# Minibinder substitutions against a deaminase domain protein

The target was a CMP/dCMP-type deaminase domain-containing protein from Campylobacterota.

Target sequence: MSDDDRAMMILEKAVFRAKKELEVNQNFRPFAMILHDDGKIKSIENRVEDIEESYELLRNSMEIRAREDSVDVIALVIDTLIPERFAKDVPTGIRLHLEEKSQENKQVSARYIYVPYELCKTTTSSDIFAKLYPPVPVGFPAEFIKKPKV

Starting binder: MSPEEKQKRLLKEQEEKLRKLLRNMYRMVRDSDTSDPEELMAMTKDLVEEFLRENSDDELFKR

Predicted structure:
């Protein structure tokens, strides 16, 4: 499996897991996905009631796990308000924080991708539909998967 | 084909186009090595505009 396919697979899996949860629960709790070098994907979440505390615990777990050489890609996913400068007409979004080992030598090796969403109903159903809008990318230096200094 | 079946088909086609947009956009920004949001949005503009042209909301969603 190429490195390109690995990152795209996690990106899609994370976004569409979030979409499904939005359609069922009208929100979703922070979660993470890790792709290992053997091709296995592990999903990580916790049951901490407070959303911010849940996210911080998850972030701390990702810091520890990212030190393992076997980690190729991480995705950390939250339900959030999109920063005003990026939020045109749709203020809420799925934020993916993606880092790839194959990109660790780059100056910008981490991405936030905001996927704006709106909860609505289709004309033929009373079920909740999560309408996804074109993504908004943001880049920054890696926080988890990075080469040790010194 | 019933209206419901036609709508499900259209929504599934739009989902596949969104998956393609996600992949192509991420690939493009990953290769760019820039952190400037305005540059990132400018380089992906054509992909976004093509998606919007191909995925009309007319008659799909309740107001």
């Amino acid at each position: 499996m190429s490195d390109d396919d690995r990152a795209m697979m996690i990106l899609e899996k994370a976004v569409f897991r979030a979409k499904k949860e939005l359609e069922v629960n009208q929100n979703f709790r922070p979660f993470a996905m890790i792709l290992h070098d053997d091709g296995k994907i592990k999903s990580i979440e916790n049951r901490v009631e407070d959303i911010e505390e849940s996210y911080e615990l998850l972030r701390n777990s990702m810091e520890i796990r990212a030190r393992e050489d076997s980690v190729d890609v991480i995705a950390l996913v939250i339900d959030t308000l999109i920063p005003e400068r990026f939020a045109k007409d749709v203020p809420t979004g799925i934020r993916l924080h993606l880092e790839e080992k194959s990109q660790e030598n780059k100056q910008v090796s981490a991405r936030y991708i905001y996927v704006p969403y709106e909860l609505c109903k289709t004309t033929t159903s009373s079920d909740i539909f999560a309408k996804l809008y074109p993504p908004v990318p943001v880049g920054f230096p890696a926080e988890f998967i990075k080469k040790p200094k010194v | 084909m019933s209206p419901e079946e036609k709508q499900k088909r259209l929504l599934k086609e739009q989902e596949e186009k969104l998956r393609k947009l996600l992949r192509n956009m991420y690939r493009m920004v990953r290769d760019s090595d820039t952190s400037d949001p305005e540059e990132l949005m400018a380089m992906t503009k054509d992909l976004v505009e093509e998606f919007l042209r191909e995925n009309s909301d007319d008659e799909l969603f309740k107001r």

All structures and effects of sequence changes described here were computed, not measured.

## Gln14 to Arg and Leu18 to Phe

Scoring placed this variant above the starting binder in predicted binding. In the binder's first helix, Gln14 had made no lasting contact, whereas Arg14 hydrogen-bonded to the backbone of target Leu132 and lay against Lys131 despite their like charges. Leu18 had touched only target Leu132, while the larger Phe18 also reached Phe16, Val115 and Pro135. Either the hydrogen bond or the wider nonpolar contact could have helped. Both substitutions were kept, making this variant the reference.

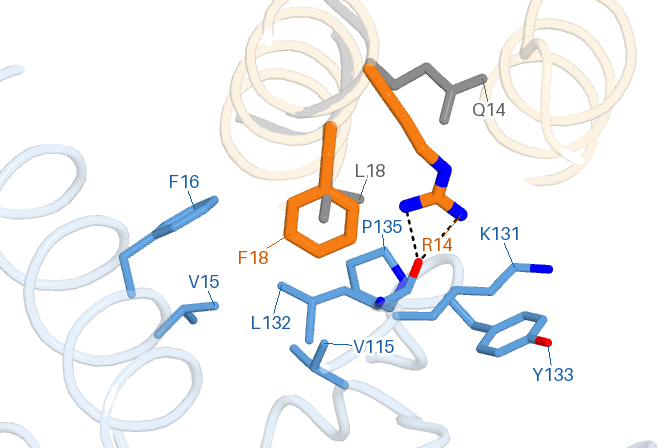
Leu18 to Phe and Gln14 to Arg, with old side chains gray, new ones orange, and target residues including Phe16, Lys131 and Leu132 blue. Each close-up shows one of several predicted models, with close polar atoms joined by dashes; only those that persist from model to model count as bonds in the text.

## Arg23 to Lys and Arg30 to Gln

These substitutions left predicted binding about the same, and neither was kept. Lys23 preserved the salt bridge to target Glu12. Gln30 gave up arginine's salt bridges to target Asp4 and Glu100 but hydrogen-bonded to Glu100, suggesting that a neutral polar group could serve there.

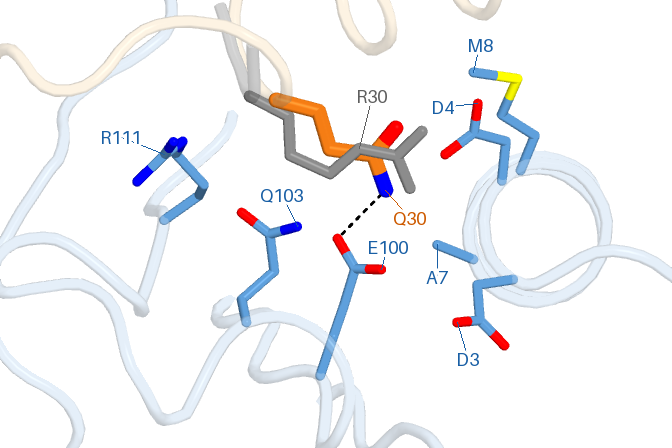
Arg30 to Gln, with target Asp4, Glu100 and Gln103.

## Arg19 to Ile and Leu22 to Ile

This variant was predicted to bind much like the reference, which stayed in place. Ile19 still touched target Glu12 and Phe16 but could not form the salt bridge. Ile22 retained target Leu11 and Pro135 while losing Glu12 and Val15. A new salt bridge between binder Glu15 and target Lys19 may have offset the losses.

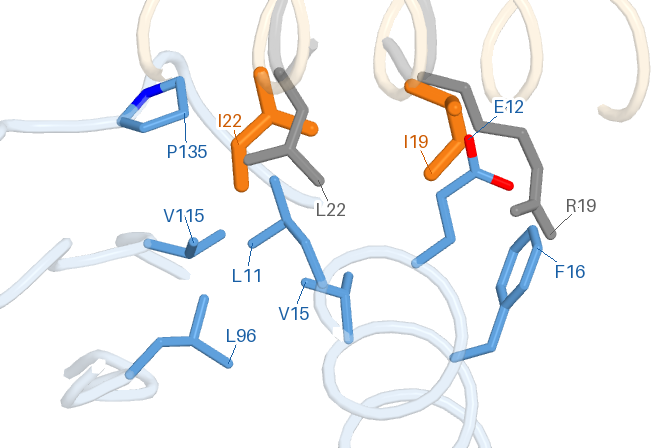
Leu22 to Ile and Arg19 to Ile, with target Leu11, Glu12, Val15 and Phe16.

## Phe18 to Tyr

Scoring put Tyr18 level with the reference in predicted binding. The ring kept its target neighbors, and the added hydroxyl hydrogen-bonded to the backbone of target Tyr133. That bond may only have repaid the cost of taking the hydroxyl out of water. Phe18 was retained.

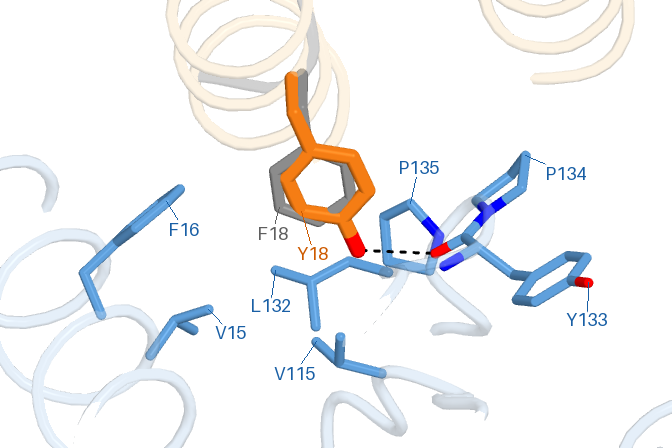
Phe18 to Tyr, with target Phe16, Leu132, Tyr133 and Pro135.

## Ser35 to Gly

Gly35 made the binder bind better in the prediction. In the loop after the first helix, Ser35 had rested against target Val108 and Gly139. Glycine instead formed a backbone-to-backbone hydrogen bond with Gly139, and nearby binder Pro37 gained contact with target Val138. Lacking a side chain, glycine probably let the loop settle closer to this target strand. The variant became the reference.

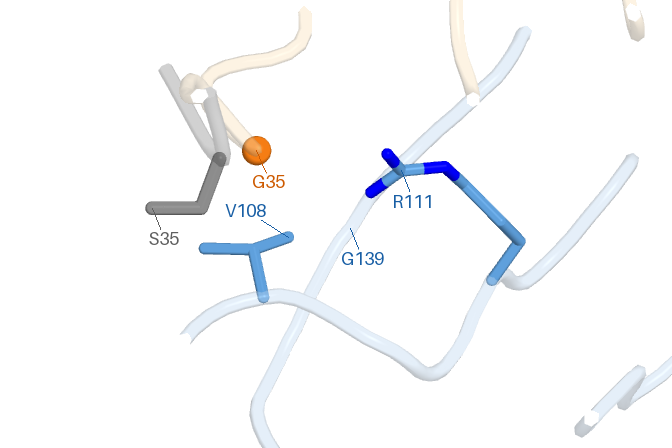
Ser35 to Gly, with target Val108, Arg111 and Gly139.

## Lys17 to Arg

The Arg17 variant was about equal to the reference in modelled binding and was not kept. Neither side chain at this first-helix position engaged the target consistently, and the charge was unchanged.

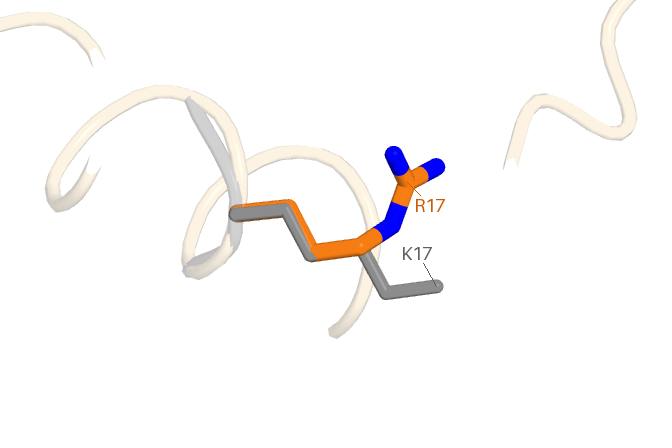
Lys17 to Arg, with no target residue near enough to draw.

## Gln7 to Glu and Leu10 to Lys

Predicted binding for this pair came out level with the reference. Near the start of the first helix, Gln7 had hydrogen-bonded to target Thr122, Thr123 and Thr124. Glu7 still bonded to all three, though to Thr123 through its backbone. Position 10 made no stable contact as either residue. Neither substitution was kept.

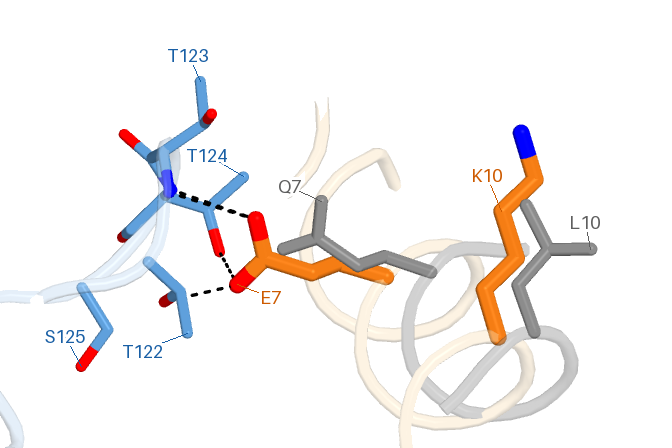
Gln7 to Glu and Leu10 to Lys, with target Thr122, Thr123 and Thr124.

## Gln7 to Glu

Alone, Glu7 made no appreciable difference to computed binding and was not adopted. It formed the same bonds to the target's threonine loop. Hydroxyls and backbone amides can donate hydrogen bonds to either glutamine or glutamate, which probably explained the tolerance.

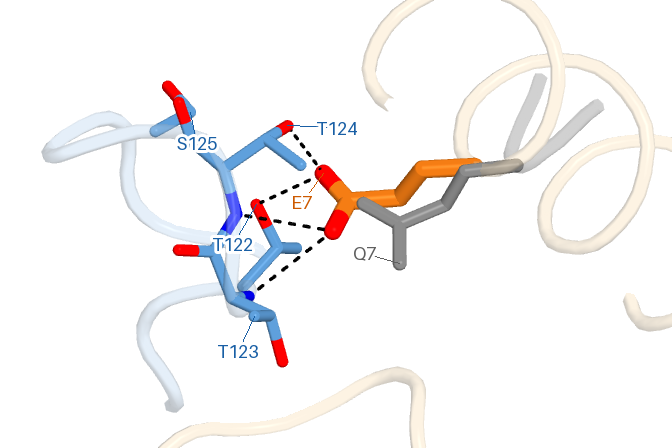
Gln7 to Glu, beside target Thr122 through Ser125.

## Ser2 to Thr and Gln7 to Glu

This variant was expected to bind about as well as the reference and did not replace it. Binder position 2, ahead of the first helix, had no regular target partner as serine or threonine. Glu7 again bonded to the threonine loop.

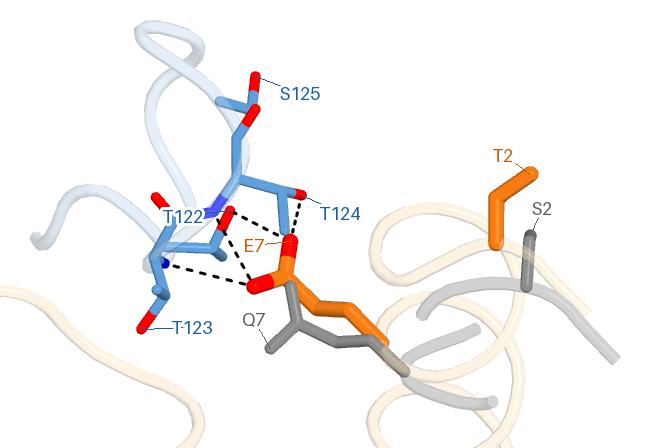
Gln7 to Glu and Ser2 to Thr, with target Thr122 through Ser125.

## Leu40 to Lys

Scoring placed Lys40 below the reference in predicted binding. Leu40, in the second helix, had covered target Pro137 and Val138. Lysine lost Val138 and brought a positive charge near target Arg111, while binder Gly35 lost its bond to target Gly139. Repulsion and poorer nonpolar contact were both plausible causes. Leu40 stayed.

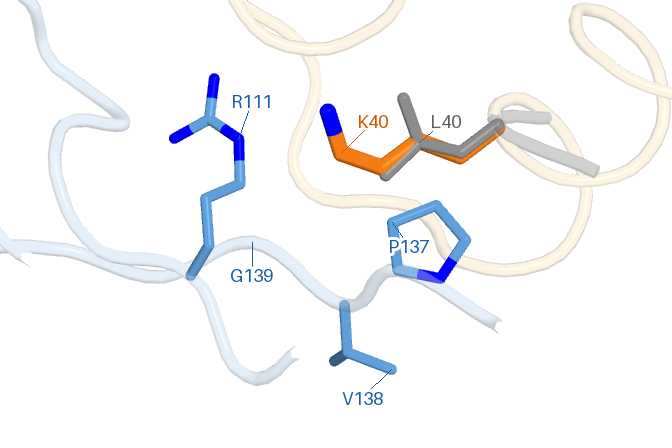
Leu40 to Lys, with target Arg111, Pro137, Val138 and Gly139.

## Gln7 to Glu and Met41 to Gln

Together these substitutions left modelled binding essentially unchanged, and neither was kept. Glu7 behaved as before. In the second helix, Met41 had rested on target Val136, which Gln41 only grazed, so that contact appeared to contribute little.

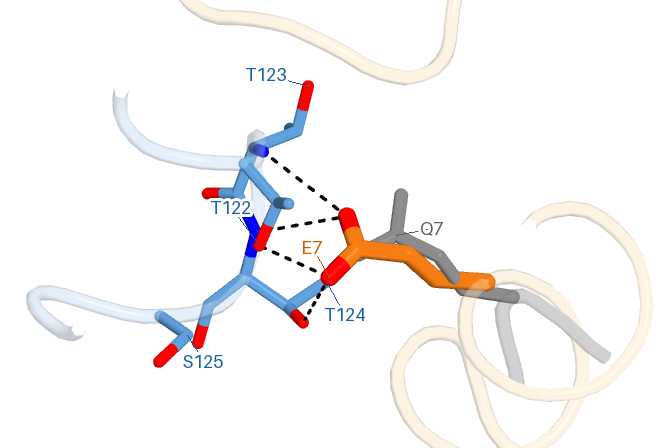
Gln7 to Glu, with target Thr122, Thr123 and Thr124.

## Arg19 to Tyr and Met41 to Ala

This variant was comparable to the reference in predicted binding and was set aside. Tyr19 lost the salt bridge to target Glu12 and lay against Glu12 and Val15 rather than Glu12 and Phe16. Ala41 no longer reached target Val136. Both the bridge and that contact again seemed dispensable.

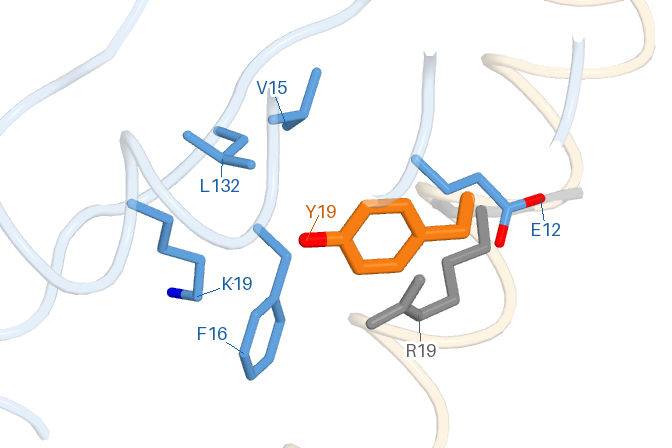
Arg19 to Tyr, with target Glu12, Val15 and Phe16.

## Leu22 to Met and Leu52 to Glu

Scoring left this pair level with the reference in expected binding. Met22 stayed against target Leu11, Glu12 and Val15, exchanging Pro135 for Phe16. Glu52, in the second helix, only brushed target Pro134, which leucine had contacted. Other binder residues around that proline may have been sufficient. Neither substitution was kept.

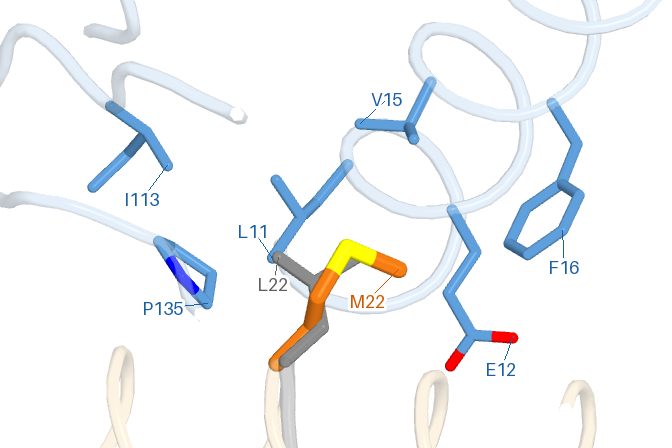
Leu22 to Met, with target Leu11, Val15, Phe16 and Pro135.

## Phe18 to Leu and Val29 to Ala

These substitutions had little effect on predicted binding, and the reference stood. Restoring Leu18 narrowed its contacts to target Leu132. Ala29 kept the backbone hydrogen bond to target Arg111 and touched that residue instead of Pro137. The contacts did not explain why losing the ring was tolerated, and the result cautioned against crediting Phe18 alone for the earlier gain.

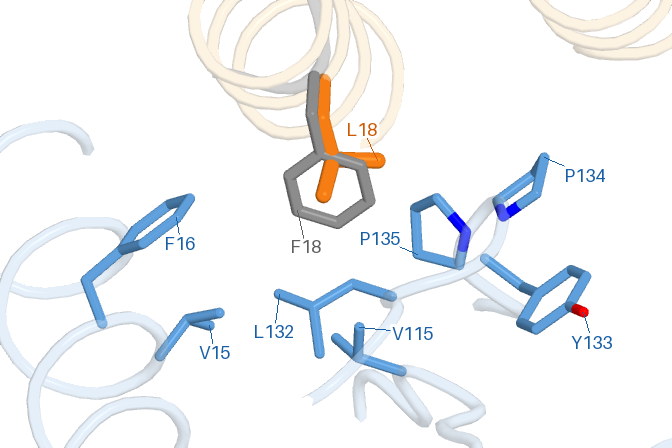
Phe18 to Leu, with target Phe16, Val115, Leu132 and Pro135.

## Arg30 to Asn and Leu60 to Glu

This variant was computed to bind about as strongly as the reference and was not kept. Asn30 lost the salt bridges to target Asp4 and Glu100 but hydrogen-bonded to Glu100 and Arg111. Glu60, in the third helix, preserved the backbone-to-backbone bond with target Thr123, an interaction that needs no particular side chain.

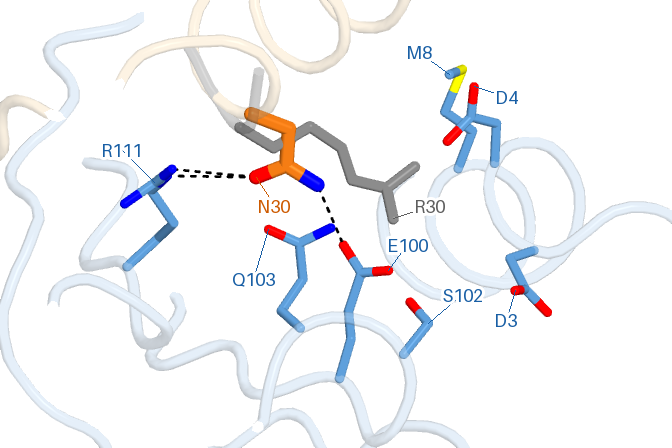
Arg30 to Asn, with target Asp4, Glu100, Ser102 and Arg111.

## Thr34 to Trp and Phe51 to Val

Scoring put this pair below the reference in predicted binding, and both were discarded. Loop residue Thr34 had skimmed target Val108, and the bulky Trp34 made only glancing contact with Val108, Arg111 and Gly139. In the second helix, Val51 lost the contact Phe51 had made with target Pro134. Uncovering the proline or straining the loop could have been responsible, but the two were not separated.

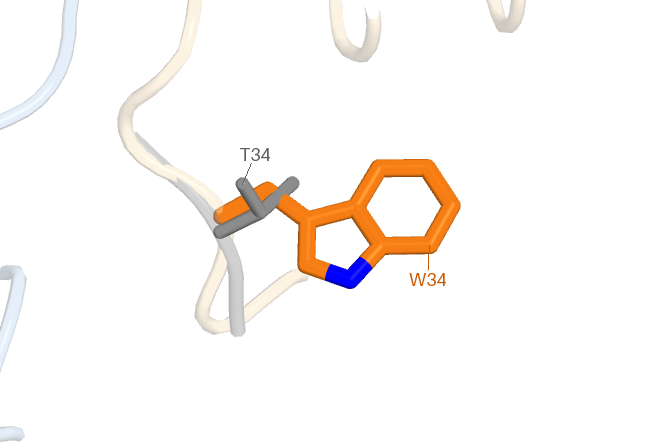
Thr34 to Trp, with no target residue close enough to show.

## Met25 to Arg and Lys62 to Leu

These substitutions weakened predicted binding and were dropped. Arg25, in the first helix, stayed against target Pro135 and added a hydrogen bond to its backbone, but binder Phe18 lost contact with that proline. Near the binder's C-terminus, Leu62 kept lysine's contacts with target Lys121 through Thr123. A charge beside the nonpolar proline may have been costly, although neither substitution was tested alone.

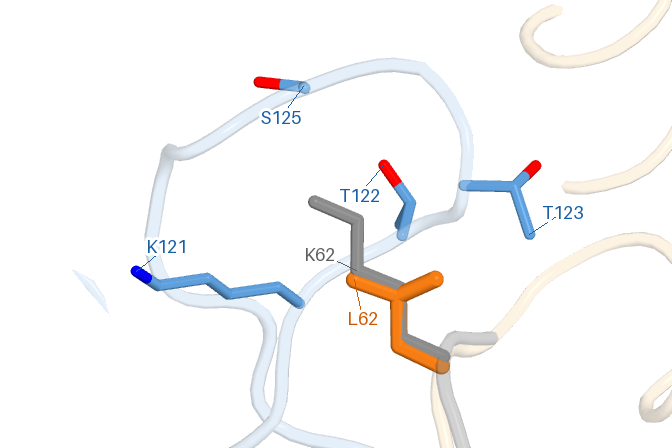
Lys62 to Leu, with target Lys121, Thr122 and Thr123.

## Arg23 to Lys

The Lys23 variant was roughly equivalent to the reference in modelled binding. Like arginine, lysine lay along target Met8 and Glu12 and formed a salt bridge with Glu12, so either long, positive side chain appeared suitable. Arg23 was retained.

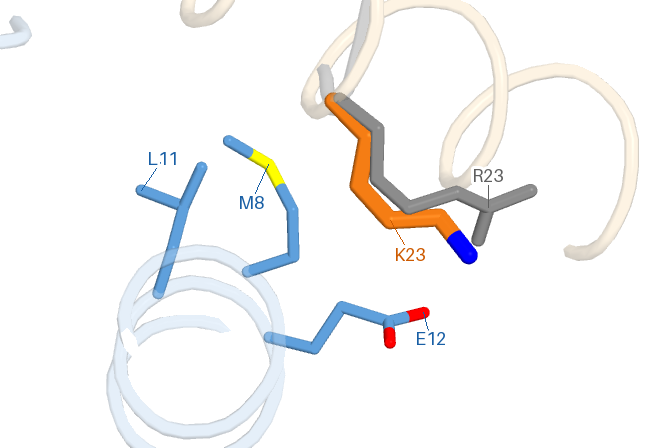
Arg23 to Lys, with target Met8, Leu11 and Glu12.

## Leu22 to Phe and Lys62 to Glu

Scoring placed this pair level with the reference in predicted binding, and neither was kept. Phe22 retained target Leu11, Val15 and Pro135, gained Met8 and Ile113, and lost Glu12. Glu62 kept the backbone bond to target Lys121 despite the charge reversal, but lost contact with Thr122.

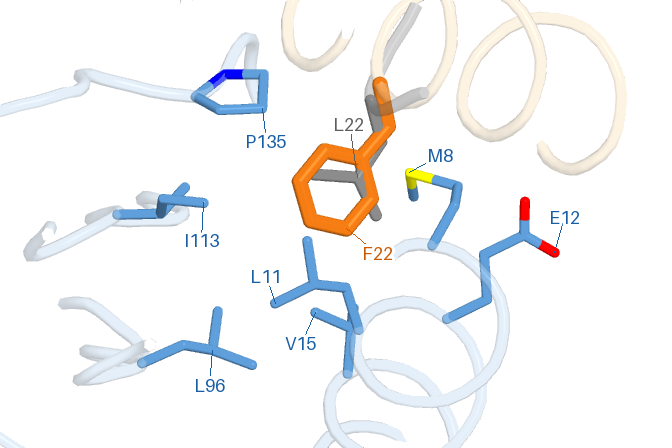
Leu22 to Phe, with target Met8, Leu11, Val15, Ile113 and Pro135.

## Final design

The best design carried Gln14 to Arg, Leu18 to Phe and Ser35 to Gly. It was predicted to bind better than the starting binder, with a confidently modelled interface.

Final sequence: MSPEEKQKRLLKEREEKFRKLLRNMYRMVRDSDTGDPEELMAMTKDLVEEFLRENSDDELFKR

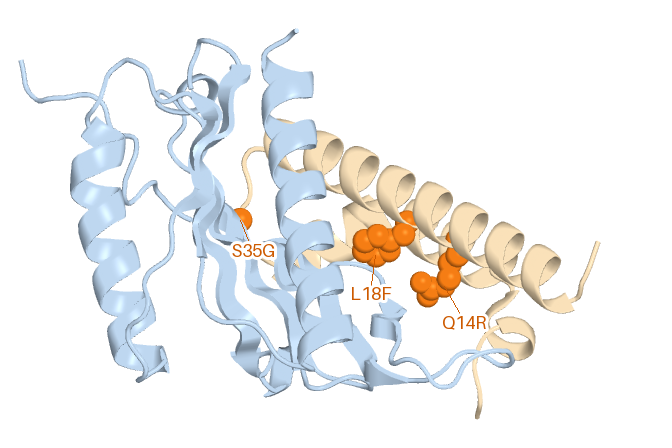
The final complex, with the target pale blue, the binder pale orange and the side chains that differ from the start as orange spheres.

## What the predictions favored

The predictions favored nonpolar cover along target Leu132 to Val138, supplied by binder Phe18, Leu21, Met25, Leu40 and Phe51. Position 40 preferred leucine to a positive charge near target Arg111. Glycine at 35, allowing a backbone bond to target Gly139, was the only substitution to give a predicted gain alone. Arg14 and Phe18 helped as a pair.

Position 22 accepted several hydrophobic side chains against target Leu11. Binder Tyr26, set among target Met8, Leu11, Leu98 and Ile113, and binder Phe61, against target Cys120 and Phe129, made broad contacts but were never varied.

Polar sites were forgiving in the models. Position 7 took glutamine or glutamate against the target's threonine loop, position 23 took arginine or lysine against target Glu12, and position 30 took arginine or a neutral amide against target Glu100.

The predictions argued against Lys40, against Trp34 combined with Val51, and against Arg25 combined with Leu62. Substitutions at positions out of contact with the target brought no predicted gain.